Design review of a minibinder against an actinomycete 8-oxo-dGTP diphosphatase

The site on this 8-oxo-dGTP diphosphatase from Actinomycetes posed a mixed chemical problem. Exposed strand backbone offered hydrogen bonds, while small hydrophobic patches lay between negatively charged glutamates. A binder had to cover the nonpolar surface without stranding those polar groups away from water.

Target sequence: MPNQIIVAGAIIADCTLLVAQRDRPPELAGRWELPGGKVRAGETEPEALARELAEELGVEVAVGERLGGDIDLDSTATLRAYRVELIGGRPHPREHRALRWVTAAELHAVDWVPADRGWLAALADAL

Starting binder, 74 residues: QAAVEYFAPPSKDPERSAERYARFLARRGPAAVDAFVRNMRDEPEFRRRVLRAMEREGLRGPAYRRLRRYLEEQ

This is the structural model for those sequences.
């Protein structure tokens, strides 16, 4: 089987980034991430991201360009981030513990899920 | 502005989605309309709803004119 692609959305509005606090699994609970999920068979990466964000946050989005580089979790998964804009809906934490809008100055103070730290330079540049 | 590659499908409330998409497209301009029409080629009713929402809200700028032209050409 090919390596699993996991997509993540950098939702940016008014020079702030939406970060989502994990509620599970126990080793990641309380840490913050870019929201997203696994790409299913038959989906493009942008389609998967839009579906995941609708499910997790209740929002309608426009998915743009890649942001930052690939992050290899292990030999079985690769994480990819995309720029995302909100079209509609106010984000709700349907699966996350909490949501937060953060500025560029706040980025490094966020208690990130470790893998997502690989995007910090790209996120700072986007804000 | 970064290019839009993909638009999420409309929600289960298509009239409210149409209002949201209308405002988004009006804000982003004609290039976003090009991407919207491409992504929503299998959603002709939704495209018409968005145009009507633009009309109701008085959003008759370049994005509106671009979308209207697409729908007249079909």

All structures and binding changes here were computed by a model, and none was measured.

In the starting design, a binder loop ran along the target strand, with Glu5 and Tyr6 making backbone hydrogen bonds to target Val63, and Ala8 to target Val61. The binder's first helix laid Arg20, Tyr21 and Phe24 over target Ile87, and its Arg20 and Arg28 formed salt bridges with target Glu60 and Glu85, respectively. Each candidate carried swaps in the binder and was compared with its parent, the best design so far, called the incumbent.

1. With A8L, predicted binding became far looser, and the starting design stayed. Binder Ala8, in the loop, had nestled against target Val61 while hydrogen bonding to its backbone. The leucine candidate could not be placed reliably, perhaps because a larger side chain did not fit where the two backbones met.

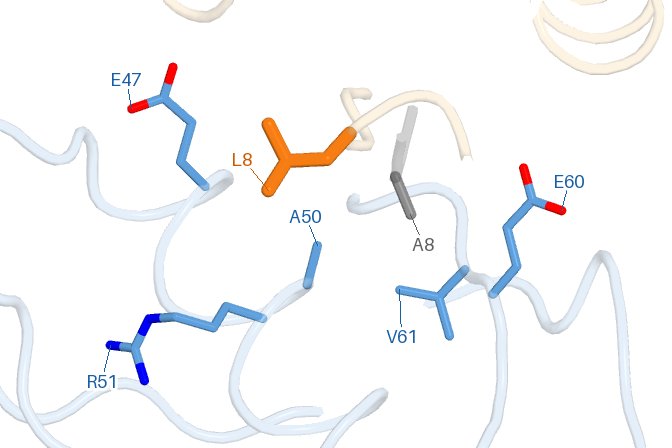
A8L is shown with the old side chain in gray, the new one in orange, and target residues including Ala50, Glu60 and Val61 in blue. Each close-up shows one of several predicted models, with close polar atoms joined by dashes; the text counts only contacts that most of the models share.

2. The binder with V4Y was expected to bind more avidly and became the incumbent. In the binder loop, Val4 had touched only target Ala62. Tyrosine kept that contact and reached target Glu85, adding packing and a hydrogen bond that plausibly explained the gain. Elsewhere, binder Glu5 gained contact with target Pro46 and binder Phe24 with target Leu86, while binder Tyr6, Ala8 and Tyr21 each lost some packing.

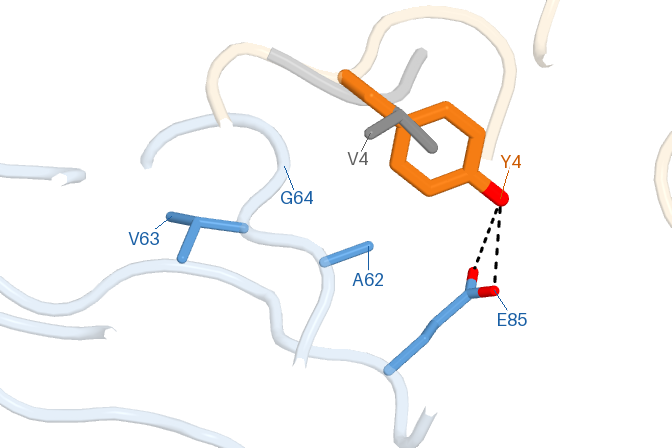
V4Y is shown beside target Ala62, Val63, Gly64 and Glu85.

3. S11Y/F24W was predicted to disfavor complex formation strongly and was dropped. Binder Ser11 had made a backbone hydrogen bond from the loop to target Glu60, and Phe24 in the helix had rested on target Ala62, Glu85, Leu86 and Ile87. No dependable binding arrangement emerged. Either larger side chain could have crowded the interface.

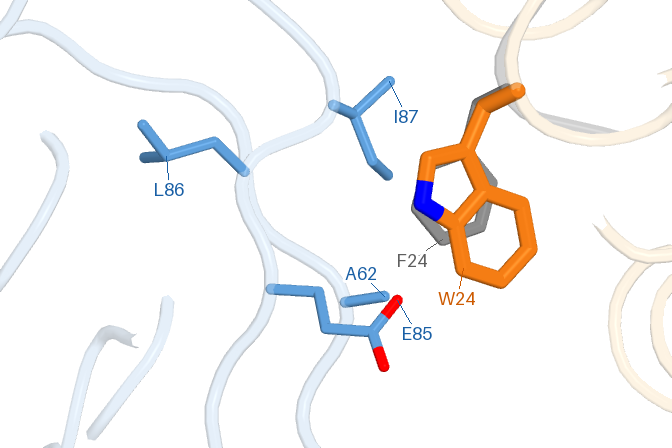
F24W is overlaid on the earlier design's pose, near target Ala62, Glu85, Leu86 and Ile87.

4. For E5L/R20N, the computed effect on binding was favorable, and both swaps were carried forward. Binder Glu5 had touched target Pro46 and bonded to the Val63 backbone, whereas Leu5 only grazed the surface. In the helix, binder Asn20 replaced the salt bridge to target Glu60 with a hydrogen bond and still lay against Ile87 and Gly88. Binder Tyr6 regained packing with target Val63, but binder Tyr4 lost its hold on target Ala62 and Glu85. Removing a negative charge near an acidic surface may have helped, though neither swap was isolated.

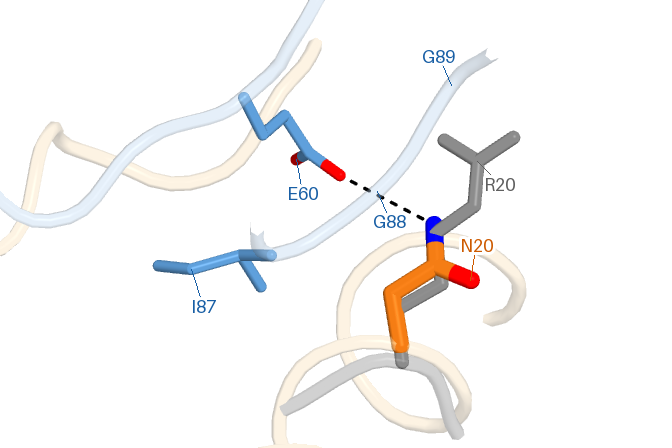
R20N is shown with target Glu60, Ile87, Gly88 and Gly89.

5. The modelled binding outlook for L5W was strongly negative, so Leu5 stayed. Tryptophan at this loop position settled against target Ala62 and Glu85, which leucine had only skimmed. The added contact did not explain the loss, and it showed that touching more surface need not improve a design.

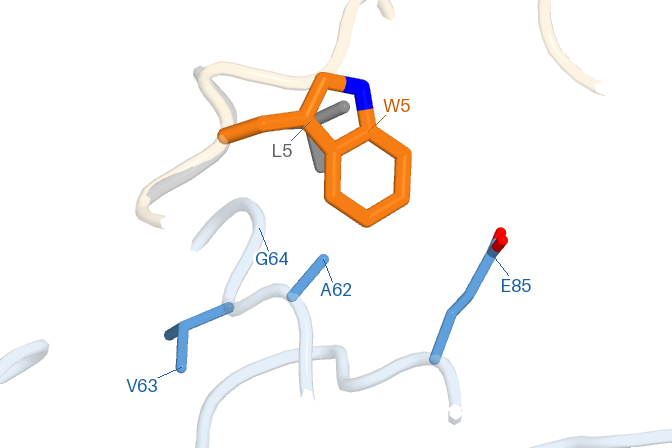
L5W is shown against target Ala62, Val63, Gly64 and Glu85.

6. Introducing N20R/F24L gave far looser predicted binding, and the incumbent held. These binder helix positions had shared target Ile87, with Asn20 also bonding to target Glu60, and the candidate found no convincing fit. Arginine had been accommodated in earlier designs, so loss of the aromatic ring was the likelier cause, although the pair could not establish that.

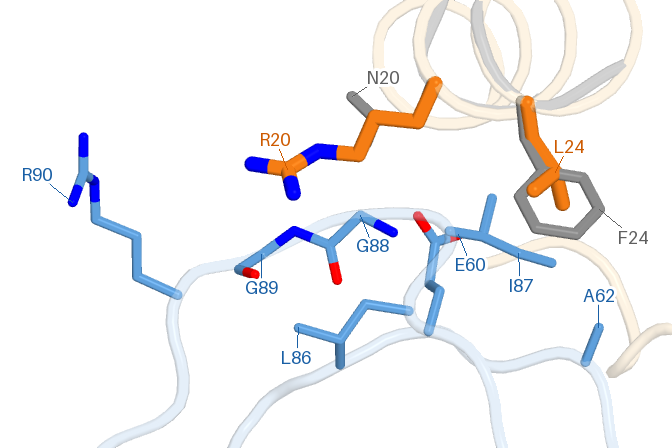
N20R/F24L is overlaid on the earlier design's pose, near target residues including Glu60, Ala62 and Ile87.

7. The binder with L5M/N20L was expected to bind far less avidly and was set aside. Its position on the target was uncertain. Methionine replaced a lightly engaged loop residue, while leucine in the helix could not supply the hydrogen bond from binder Asn20 to target Glu60. A nonpolar group beside that carboxylate may have been costly.

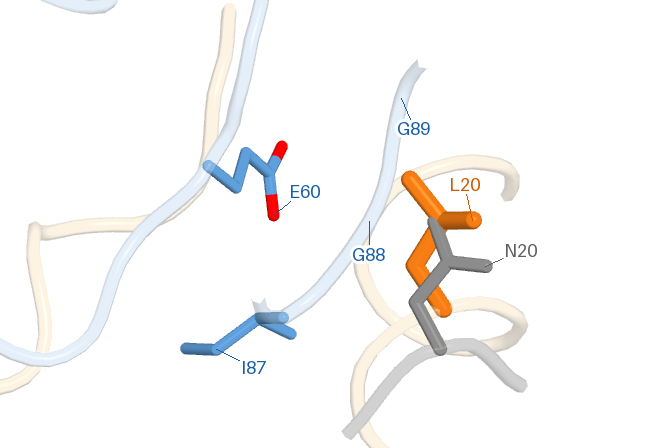
N20L is shown beside target Glu60, Ile87, Gly88 and Gly89.

8. F24N sharply disfavored complex formation in the model, and Phe24 was kept. Its ring had extended from the binder helix across target Ala62, Glu85 and Ile87, and with asparagine no reliable complex was found. This single swap suggested that a small polar amide could not replace the broad hydrophobic cover of phenylalanine.

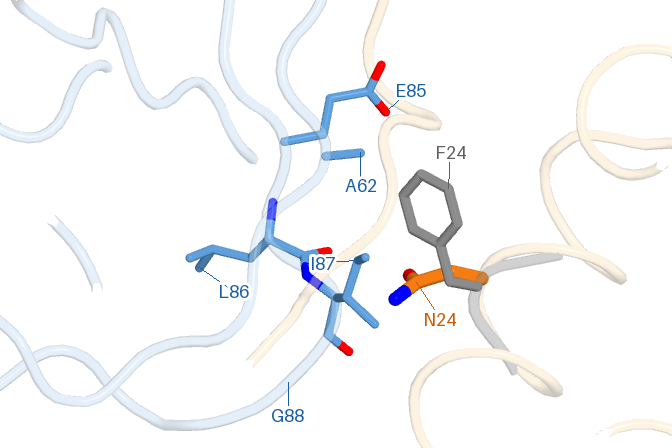
F24N is overlaid on the earlier design's pose, near target residues including Ala62, Glu85 and Ile87.

9. For R28Y, the predicted effect was unfavorable, and the incumbent stood. Tyrosine in the binder helix still leaned on target Glu85 but gave up arginine's salt bridge, and binder Phe24 lost contact with target Ala62. Neutral packing appeared to be a poor substitute for an opposite charge.

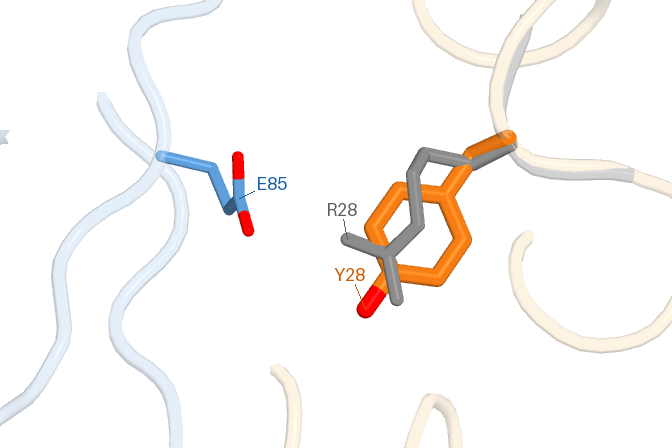
R28Y is shown next to target Glu85.

10. Y6F/Y21D had a strongly negative computed binding outlook and was discarded. Binder Tyr6 had reached from the loop to target Pro46, Glu47, Ala50 and Val63, and binder Tyr21 from the helix to target Glu60 and Ile87. The candidate had no trustworthy placement. Aspartate removed a ring and may have repelled target Glu60, but a cost from losing the Tyr6 hydroxyl could not be excluded.

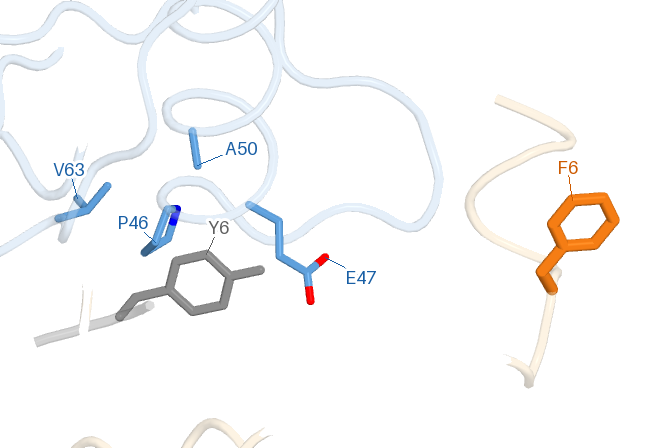
Y6F is overlaid on the earlier design's pose, near target Pro46, Glu47, Ala50 and Val63.

11. With Y4V/N20R, modelled binding became looser, and neither reversion was kept. Binder Tyr4 had by then shifted to target Glu65, and valine there touched both Gly64 and Glu65. Binder Arg20 recovered its salt bridge to target Glu60 and kept the packing against Ile87 and Gly88. These contacts offered no clear reason for the decline.

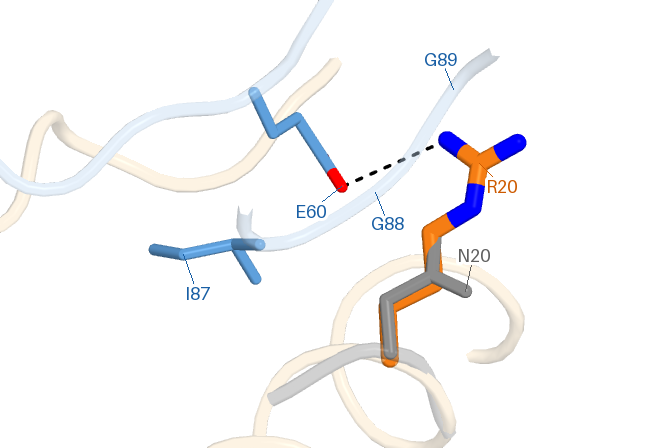
N20R is shown with target Glu60, Ile87, Gly88 and Gly89.

12. The binder with F7I/A8W was predicted to bind far less avidly, leaving the incumbent in place. In the binder loop, Phe7 had covered target Ala62 and Ile87, while Ala8 had just brushed target Ala50 and Val61. The new contacts could not be assigned with confidence. As with A8L, excess bulk at position 8 was a plausible cause, though here it was not isolated.

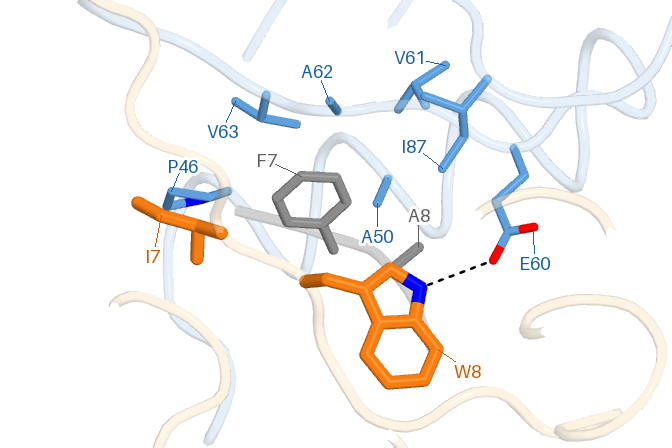
F7I/A8W is shown among target residues including Ala50, Val61, Ala62 and Ile87.

13. F7P/K12R was computed to disfavor complex formation heavily and was not kept. It removed the binder ring that lay on target Ala62 and Ile87 and changed Lys12, a loop residue with no lasting target contact. No well-defined complex resulted. Proline may have distorted the stretch of loop that paired with the target strand, though the arginine's share was unknown.

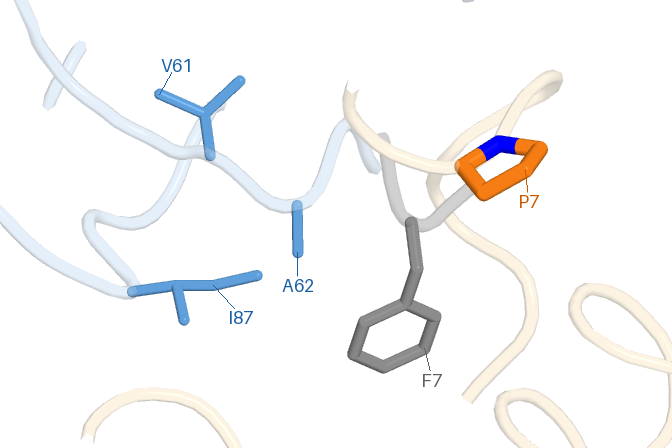
F7P is overlaid on the earlier design's pose, near target Val61, Ala62 and Ile87.

14. For Y6K, the predicted effect was highly unfavorable, and Tyr6 stayed. Lysine preserved the binder loop's backbone hydrogen bond to target Val63 and its contact with Pro46, but lost packing against Glu47, Ala50 and Val63. The ring apparently filled the space between the target's helix and strand in a way that a flexible, charged chain could not, even with a glutamate nearby.

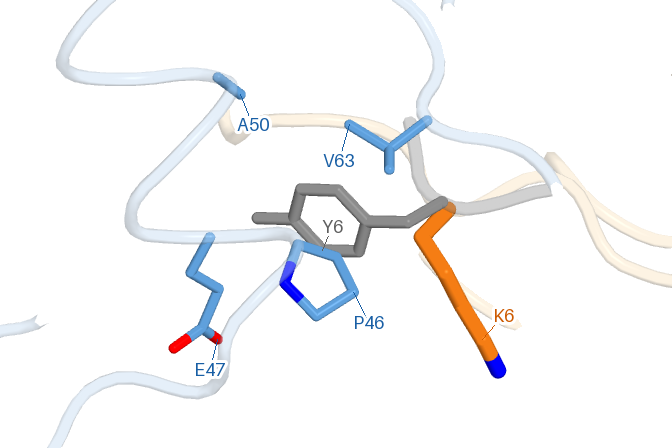
Y6K is shown against target Pro46, Glu47, Ala50 and Val63.

15. The binding outlook for S17K was strongly negative in the model, and the swap was dropped. Binder Ser17, in the first helix, had hydrogen bonded to target Glu60. Lysine offered a complementary charge, yet the candidate could not be seated reliably. Its chain was probably too long for a spot that suited a short hydroxyl group.

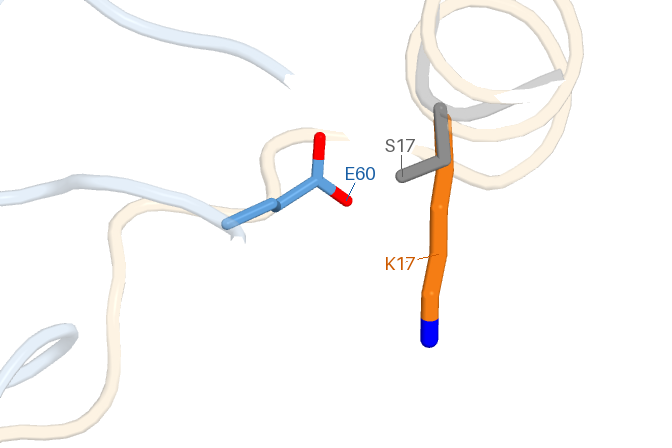
S17K is overlaid on the earlier design's pose, near target Glu60.

16. Introducing P10M/N20R gave far looser computed binding, so the incumbent remained. Methionine in the binder loop, like proline before it, scarcely reached target Glu60, while Arg20 restored the salt bridge to that residue. Binder Tyr4 returned to target Ala62 and Glu85, and binder Tyr6 lost packing with target Val63. That loss, or a floppier loop without proline, may have outweighed the recovered contacts.

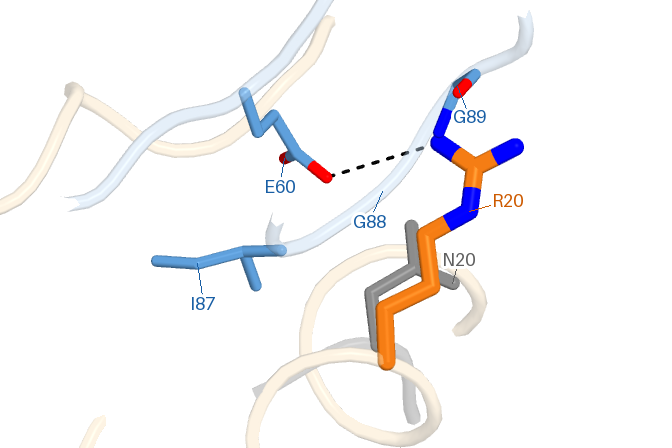
N20R is shown beside target Glu60, Ile87, Gly88 and Gly89.

17. The binder with L5F/K12R was expected to bind far less avidly and was rejected. In the binder loop, Phe5 lay against target Ala62, which leucine had only grazed, and position 12 still made no persistent contact. The contacts did not account for the loss, but the parallel with L5W suggested that aromatic bulk was unwelcome at position 5.

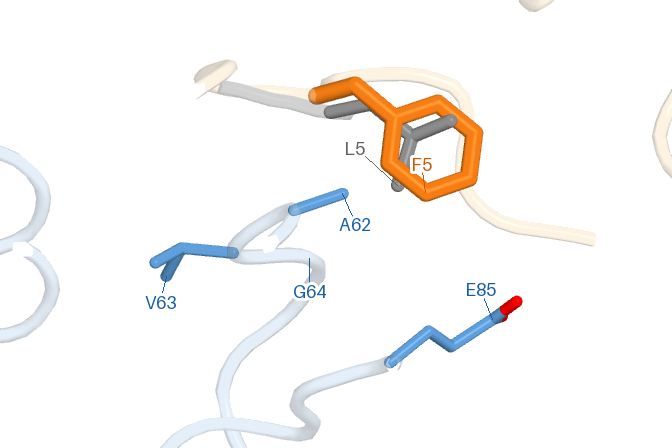
L5F is shown with target Ala62, Val63, Gly64 and Glu85.

18. Y4P/F7V was predicted to favor complex formation, and this candidate became the incumbent. Binder Tyr4 had rested on target Glu65, and binder Phe7 on target Ala62 and Ile87. Their replacements made only glancing contact, proline with target Val63 and valine with target Val61, Ala62 and Ile87. Direct packing therefore did not explain the gain. Proline restricts the backbone and valine favors extended conformations, so either may have helped shape the loop for strand pairing.

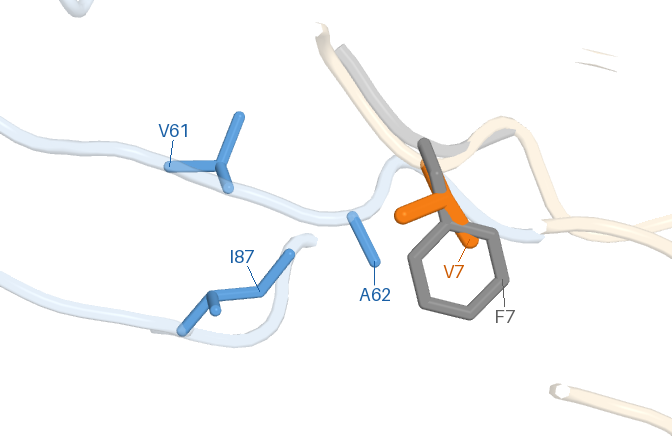
F7V is shown against target Val61, Ala62 and Ile87.

19. For L5D, the modelled effect was unfavorable, and leucine was retained. In the new incumbent, binder Leu5 had settled onto target Ala62. Aspartate exchanged that packing for a backbone hydrogen bond to target Val63. The lost hydrophobic contact and the added negative charge near an acidic site probably cost more than the bond returned.

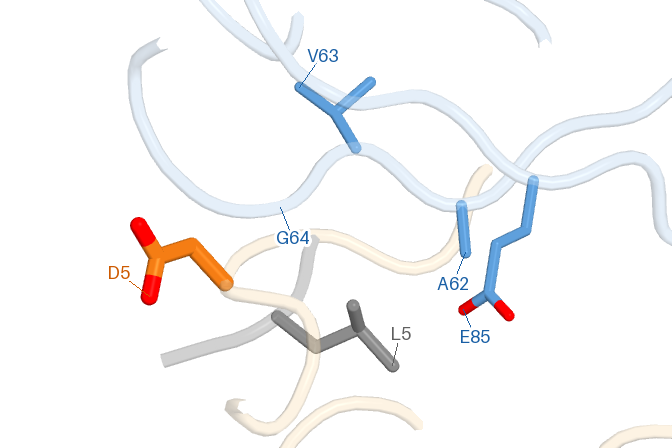
L5D is shown beside target Ala62, Val63, Gly64 and Glu85.

The best design overall was candidate 18, which differed from the start by V4P/E5L/F7V/R20N. It was predicted to bind far better than the starting design, and its interface was modelled with confidence.

Final binder: QAAPLYVAPPSKDPERSAENYARFLARRGPAAVDAFVRNMRDEPEFRRRVLRAMEREGLRGPAYRRLRRYLEEQ

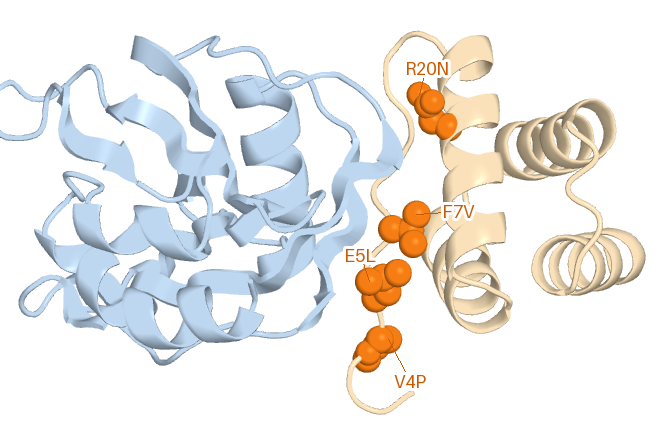
The whole final complex is shown with the target in pale blue, the binder in pale orange, and the side chains that differ from the start as orange spheres.

The predictions favored a binder loop paired with the target strand, through backbone hydrogen bonds from binder Tyr6 to target Val63 and from binder Ala8 to target Val61. Position 6 was best served by tyrosine reaching the target helix, and position 8 by a small side chain. At position 5, leucine on target Ala62 fared better than tryptophan or aspartate. Pro4 and Val7 were favored as a pair, despite making little contact.

Along the binder helix, the predictions favored Tyr21 and Phe24 over target Ile87, with the clearest evidence for Phe24, and a positive Arg28 opposite target Glu85. Target Glu60 was best met by hydrogen bonds from binder Ser11 and Ser17. Binder Asn20 finished against target Ile87 and Gly88 without its earlier bond to Glu60, and every candidate that replaced it lost ground, though always alongside another swap. The changes to avoid were bulk at binder positions 8 and 17, aromatic or acidic residues at 5, loss of the rings at 6 and 24, and loss of the charge at 28.